The target is a type II toxin-antitoxin system RelE/ParE family toxin from Alphaproteobacteria.

Target sequence: MGYRFSEQALNDADALYQSSLDQFGPRAAERYFAFMLNAAQFAADHPLASPERTGSSIPLRVRYFGAHLLVYQTVEGGIVIQRIFHQNQDWFDLL

Starting nanobody, numbered sequentially along its chain: QVQLVESGGGLVQPGRSLRLSCAASGYSLRFVDAAWYRQAPGKQRELVASITALGGTNYADSVKGRFTISRDNGKNTVYLQMNSLKPEDTAVYYCNVNNNDYWGQGTQVTVSS

All structures and binding effects here are model predictions, and experiments might show otherwise.

## Mutant 1: A53F and D101E

The binder's A53, in CDR2, rested against target L37, while D101, in CDR3, only grazed target R4 and F5. The pair's predicted effect on binding was strongly unfavorable. No reliable bound structure emerged, and the swaps' effects could not be separated.

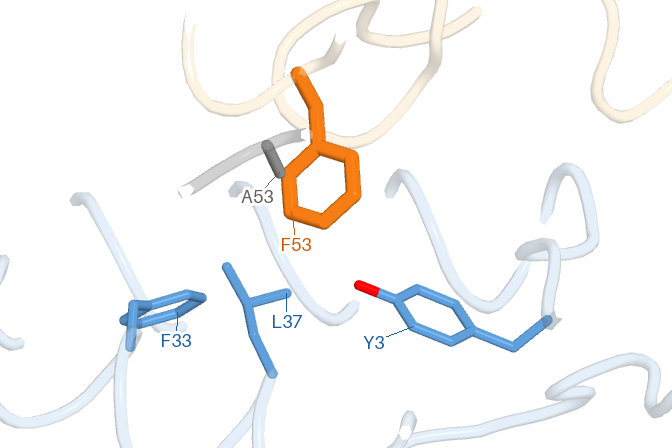
A53F near target Y3, F33 and L37, with the old side chain gray, the new one orange and target residues blue. Only one of the repeated predictions is pictured each time, with dashes for its possible hydrogen bonds; the text follows the consensus of the predictions, so the two can differ.

## Mutant 2: A53V

The alanine beside target L37 was next changed alone, to valine. The binder likely ranked far below the working design, still the starting sequence. Again it could not be placed with confidence, suggesting little room for a branched side chain here.

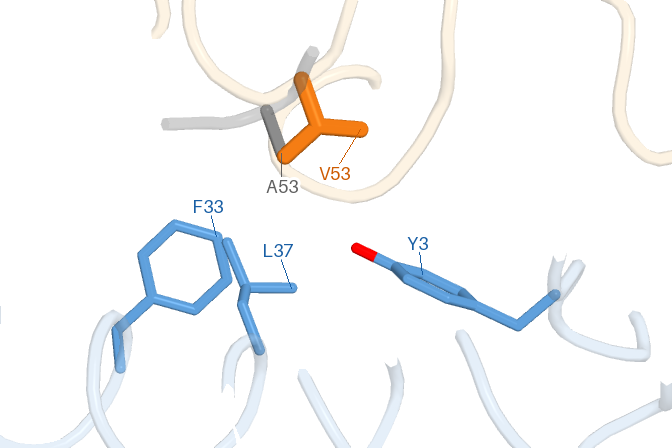
A53V near target Y3, F33 and L37.

## Mutant 3: Y27L

In CDR1, Y27 lay against target L10. Basically, Y27L pushed predicted binding upward, and it was kept. Leucine touched the same residue, so the contacts did not explain the gain.

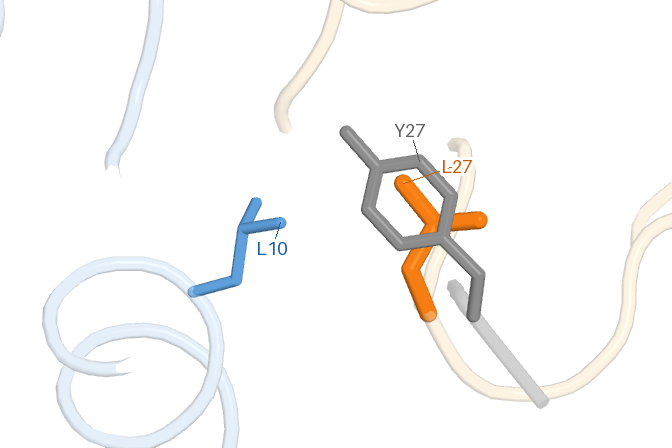
Y27L beside target L10.

## Mutant 4: F31P and G56S

CDR1's F31 covered target A13, D14, Y17 and F33, while CDR2's G56 had no lasting contact. Introduced into the working design, the swaps produced a predicted gain in binding, and both were carried forward.

Proline nestled against target F5, A13 and F33, and the binder's R30 now reached F33 too. S56 stayed clear of the target. Proline may have stiffened the loop while fitting this nonpolar patch, though neither swap was tested alone.

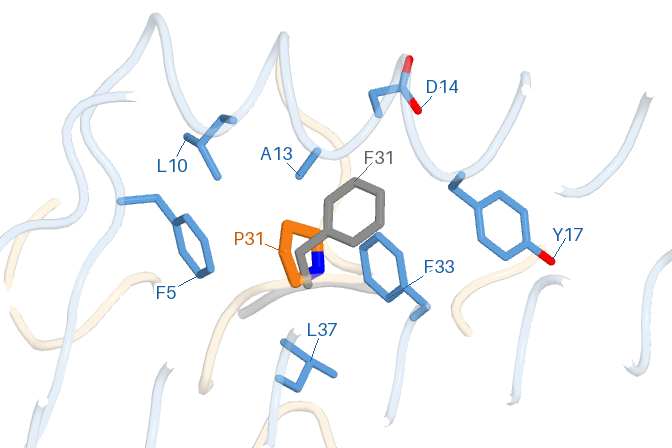
F31P among target F5, L10, A13, D14, Y17, F33 and L37.

## Mutant 5: N98D

CDR3's N98 leaned on target R4 and hydrogen-bonded to the backbone of target F5. The computed effect of N98D on binding was unfavorable.

Aspartate lost hold of the target despite the positive arginine nearby, and the binder's N99 shifted its backbone partner from target Y3 to F5. A neutral amide, which can both donate and accept hydrogen bonds, probably suited this strand better.

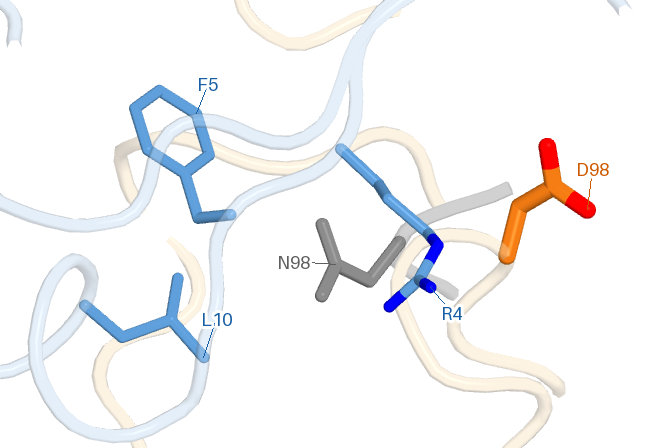
N98D near target R4, F5 and L10.

## Mutant 6: L27H, V32T and N99L

The binder's L27 touched target L10, V32 in CDR1 brushed target F5 and L10, and N99 hydrogen-bonded to the backbone of target Y3. With these swaps, the binder likely ranked above the working design, and it took over that role.

Histidine kept the L10 contact and added hydrogen bonds to target E7 and N11. L99 lay along target G2, Y3 and R4, while T32 hardly met the target. Further hydrogen bonds joined the binder's Y102 and Q1 backbone to target E7, and its S28 backbone to target D14. This polar network plausibly helped, but the mutant could not apportion credit.

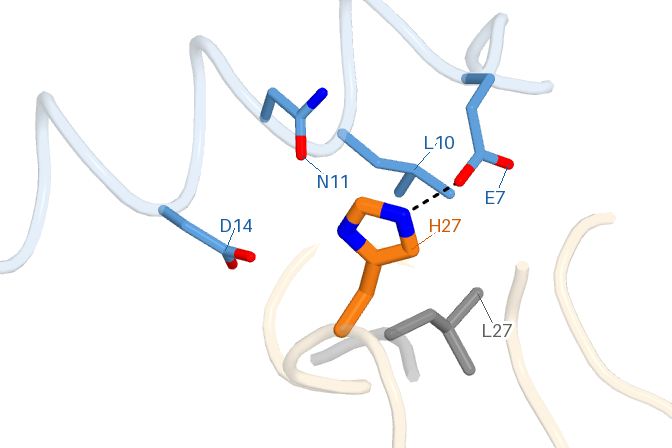
L27H near target E7, L10, N11 and D14.

## Mutant 7: P31L

The binder's P31 sat against target F5, A13 and F33. Basically, P31L pushed predicted binding sharply downward.

Leucine kept those partners and reached target M36 and L37, but the binder's H27 lost its hydrogen bond to target N11. Proline's control of loop shape may have mattered more than extra packing.

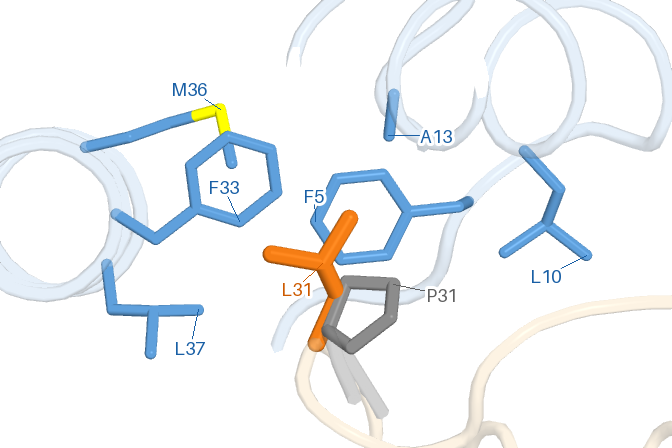
P31L among target F5, L10, A13, F33, M36 and L37.

## Mutant 8: Y102V

CDR3's Y102 hydrogen-bonded to target E7 and rested on L10. Introduced into the working design, Y102V produced a large loss in modelled binding.

Valine made no stable contact, and the binder's N98 let go of target R4 and F5. Tyrosine's reach and hydroxyl probably helped anchor the whole loop.

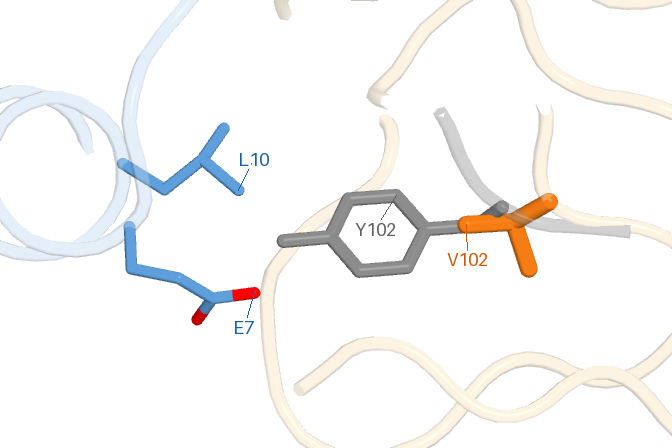
Y102V near target E7 and L10.

## Mutant 9: H27F

The binder's H27 hydrogen-bonded to target E7 and N11 while touching L10. H27F had an unfavorable predicted effect on binding.

Phenylalanine retained only the L10 contact, and the hydrogen bonds from the binder's Q1, S28 and Y102 also vanished. A ring without polar atoms apparently could not sustain the network.

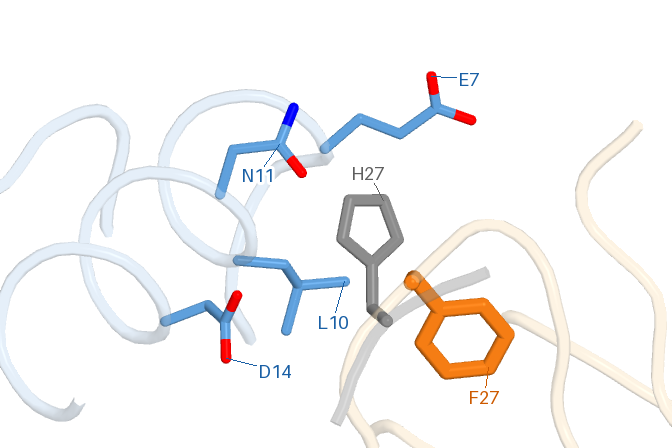
H27F near target E7, L10, N11 and D14.

## Mutant 10: N98Y and D101E

The binder's N98 held target R4 and F5, and D101 by now formed a salt bridge with R4. With both swapped, the binder likely ranked far below the working design.

Tyrosine lay on target L10 instead, without the backbone hydrogen bond, and glutamate scarcely reached R4. Keeping the negative charge did not keep the salt bridge, though either swap could have been responsible.

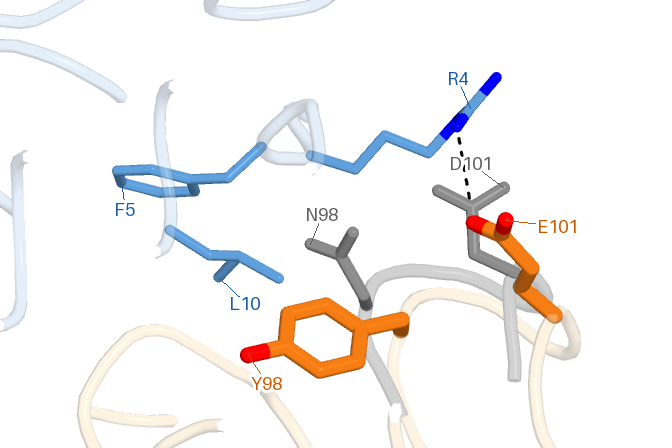
N98Y and D101E near target R4, F5 and L10.

## Mutant 11: R30D, T32W and Y102N

CDR1's R30 formed a salt bridge with target E30, hydrogen-bonded to Y17 and lay against Y17 and F33. The binder's T32 grazed target L10, and Y102 engaged E7 and L10. Basically, the swaps drove predicted binding steeply downward.

No trustworthy complex was obtained. Aspartate facing target E30 might be repelled, but the bulky tryptophan or the missing tyrosine could also have contributed.

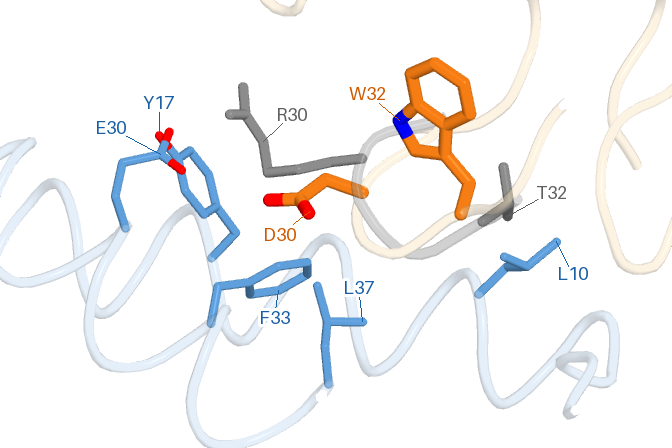
R30D and T32W, overlaid on the earlier design's pose, near target L10, Y17, E30, F33 and L37.

## Mutant 12: H27Y, P31F and L99N

These swaps restored starting residues. The binder's H27 had engaged target E7, L10 and N11; P31 had touched target F5, A13 and F33; and L99 had lined target G2 to R4. Together, the reversions produced a large predicted loss in binding.

The polar network around target E7 disappeared, phenylalanine returned to its former patch, and asparagine only skimmed the strand. These losses probably compounded one another.

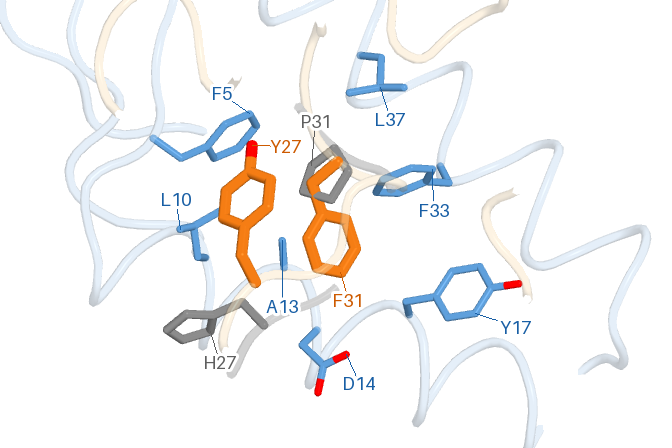
P31F and H27Y near target F5, L10, A13, D14, Y17, F33 and L37.

## Mutant 13: S28Y and L99Q

CDR1's S28 hydrogen-bonded through its backbone to target D14, and L99 ran along target G2, Y3 and R4. The pair's expected effect on binding was unfavorable.

Tyrosine touched D14 without that hydrogen bond, glutamine held only R4, and the binder's R30 lost its hydrogen bond to target Y17. Either loop could have accounted for the decline.

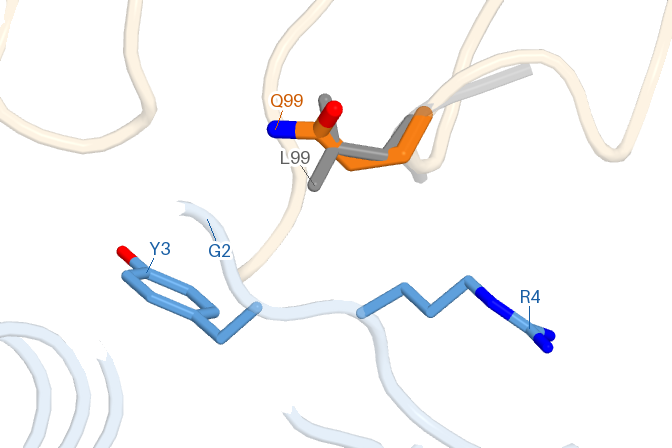
L99Q beside target G2, Y3 and R4.

## Mutant 14: H27L

This swap alone returned the binder's histidine, partner of target E7, L10 and N11, to leucine. The binder likely ranked below the working design.

Leucine touched only L10, and the hydrogen bonds from the binder's Q1, S28 and R30 were lost. Together with H27F, this suggested that histidine's polar ring contributed to mutant 6's gain.

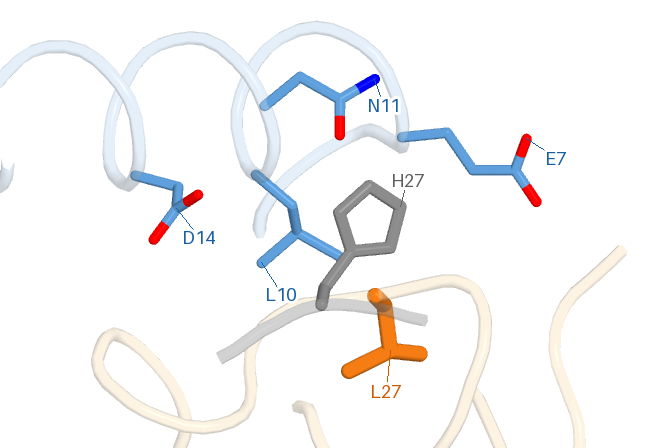
H27L near target E7, L10, N11 and D14.

## Mutant 15: A53P and Y102W

The binder's A53 touched target L37, and Y102 engaged target E7 and L10. Basically, these swaps pushed computed binding downward.

Proline still met L37, and tryptophan lay against E7 and L10 without hydrogen-bonding. The missing hydroxyl may have mattered, as may an altered CDR2 shape.

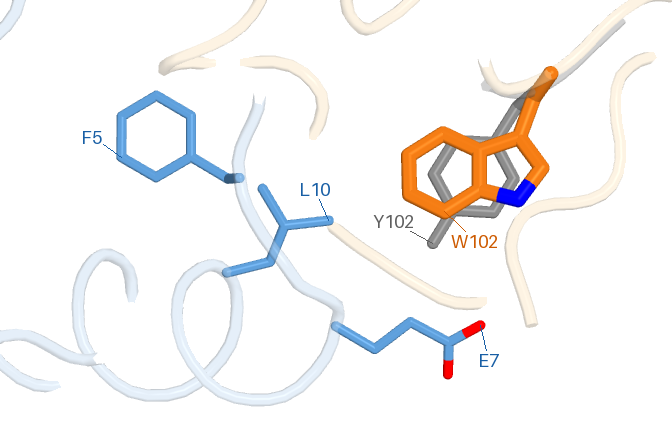
Y102W near target F5, E7 and L10.

## Mutant 16: N98Q and D101G

The binder's N98 gripped target R4 and F5, while D101 paired with R4's charge. Introduced into the working design, the swaps produced a predicted loss in binding.

Glutamine preserved asparagine's contacts, including the backbone hydrogen bond, but glycine gave up the salt bridge. That was a plausible cause, although the longer amide might also have displaced the binder, whose S28 and R30 lost hydrogen bonds to target D14 and Y17.

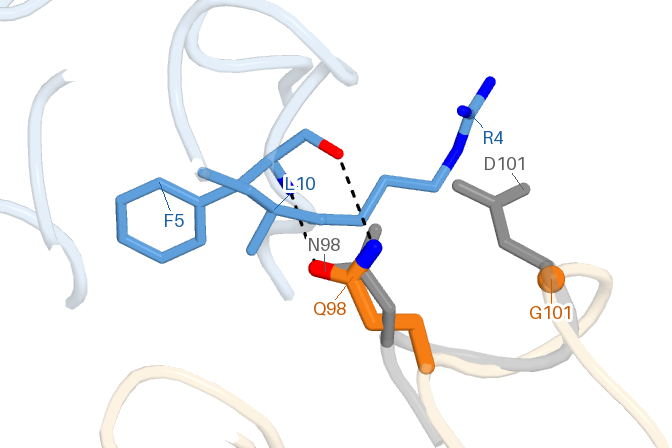
N98Q and D101G near target R4, F5 and L10.

## Mutant 17: L54Y

CDR2's L54 rested on target A34 and L37. The modelled effect of L54Y on binding was unfavorable.

Tyrosine found no stable contact, and the binder's P31 slipped off target A13. This nonpolar helix surface seemed better matched by leucine than by a long, polar-tipped ring.

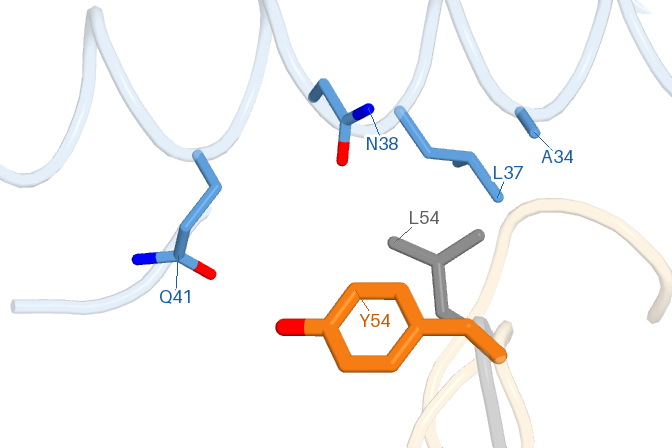
L54Y near target A34, L37, N38 and Q41.

## Mutant 18: P31Y and L54I

The binder's P31 touched target F5, A13 and F33, and L54 touched target A34 and L37. With both swapped, the binder likely ranked below the working design.

Tyrosine spread onto target D14, Y17 and M36 and hydrogen-bonded to A13 and D14, while isoleucine kept only L37. The binder's H27 and R30 lost hydrogen bonds to target N11 and Y17, so the new contacts perhaps came at their neighbors' expense.

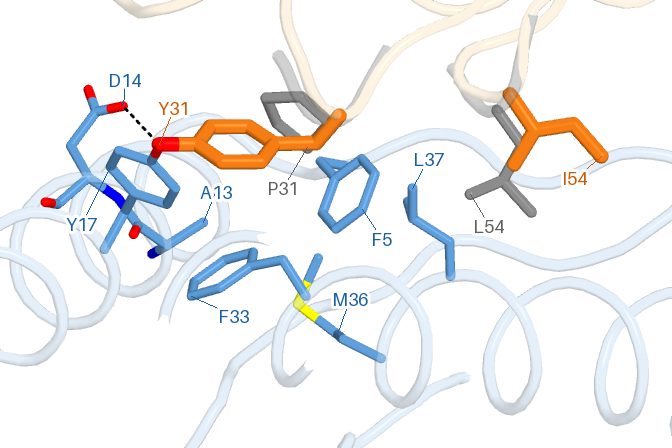
P31Y and L54I near target F5, A13, D14, Y17, F33, M36 and L37.

## Mutant 19: P31N

The binder's proline against target F5, A13 and F33 became asparagine. Basically, P31N sent predicted binding far downward.

Asparagine touched only F5, and the binder's R30 lost its hydrogen bond to target Y17. The swap probably sacrificed both loop rigidity and nonpolar fit.

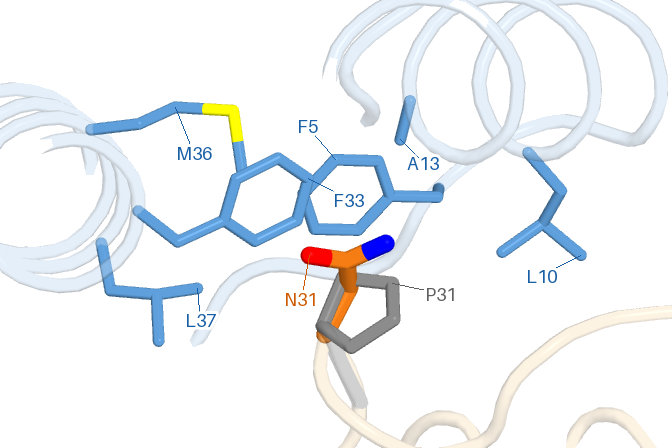
P31N among target F5, L10, A13, F33, M36 and L37.

## What the predictions favored

The best design was mutant 6, carrying Y27H, F31P, V32T, G56S and N99L relative to the start. Its predicted binding was far better than the starting design's, and its interface was modelled with confidence.

Final sequence: QVQLVESGGGLVQPGRSLRLSCAASGHSLRPTDAAWYRQAPGKQRELVASITALGSTNYADSVKGRFTISRDNGKNTVYLQMNSLKPEDTAVYYCNVNLNDYWGQGTQVTVSS

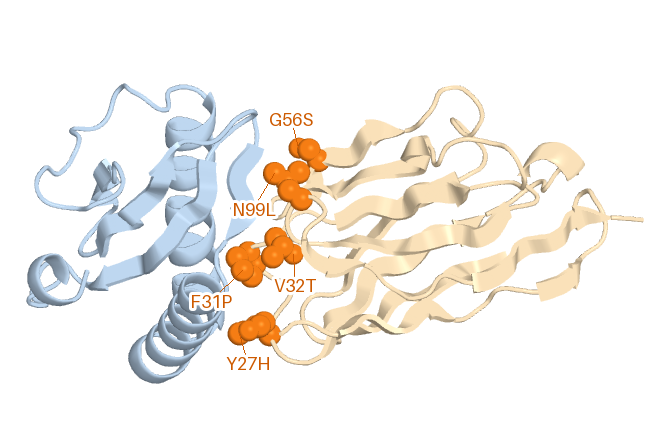
The final complex, with the target pale blue, the binder pale orange and side chains that differ from the start as orange spheres.

In CDR1, the predictions favored histidine at 27, hydrogen-bonding to target E7 and N11, and proline at 31, against target F5, A13 and F33. Binder S28 supplied a backbone hydrogen bond to target D14, and R30 a positive charge for target E30, though neither was changed alone. In CDR2, a small alanine at 53 and leucine at 54 suited the nonpolar surface around target L37.

In CDR3, the favored set was asparagine at 98 for the target's F5 backbone, leucine at 99 along its first strand, aspartate at 101 for its R4, and tyrosine at 102 for its E7 and L10. The evidence at 99 and 101 came only from combined swaps, and T32 and S56 had no demonstrated role.

The predictions argued against enlarging binder position 53, replacing P31, placing an acid at 98, shortening Y102 or removing the polar ring at 27. Extra contacts did not pay when the surrounding hydrogen bonds were lost.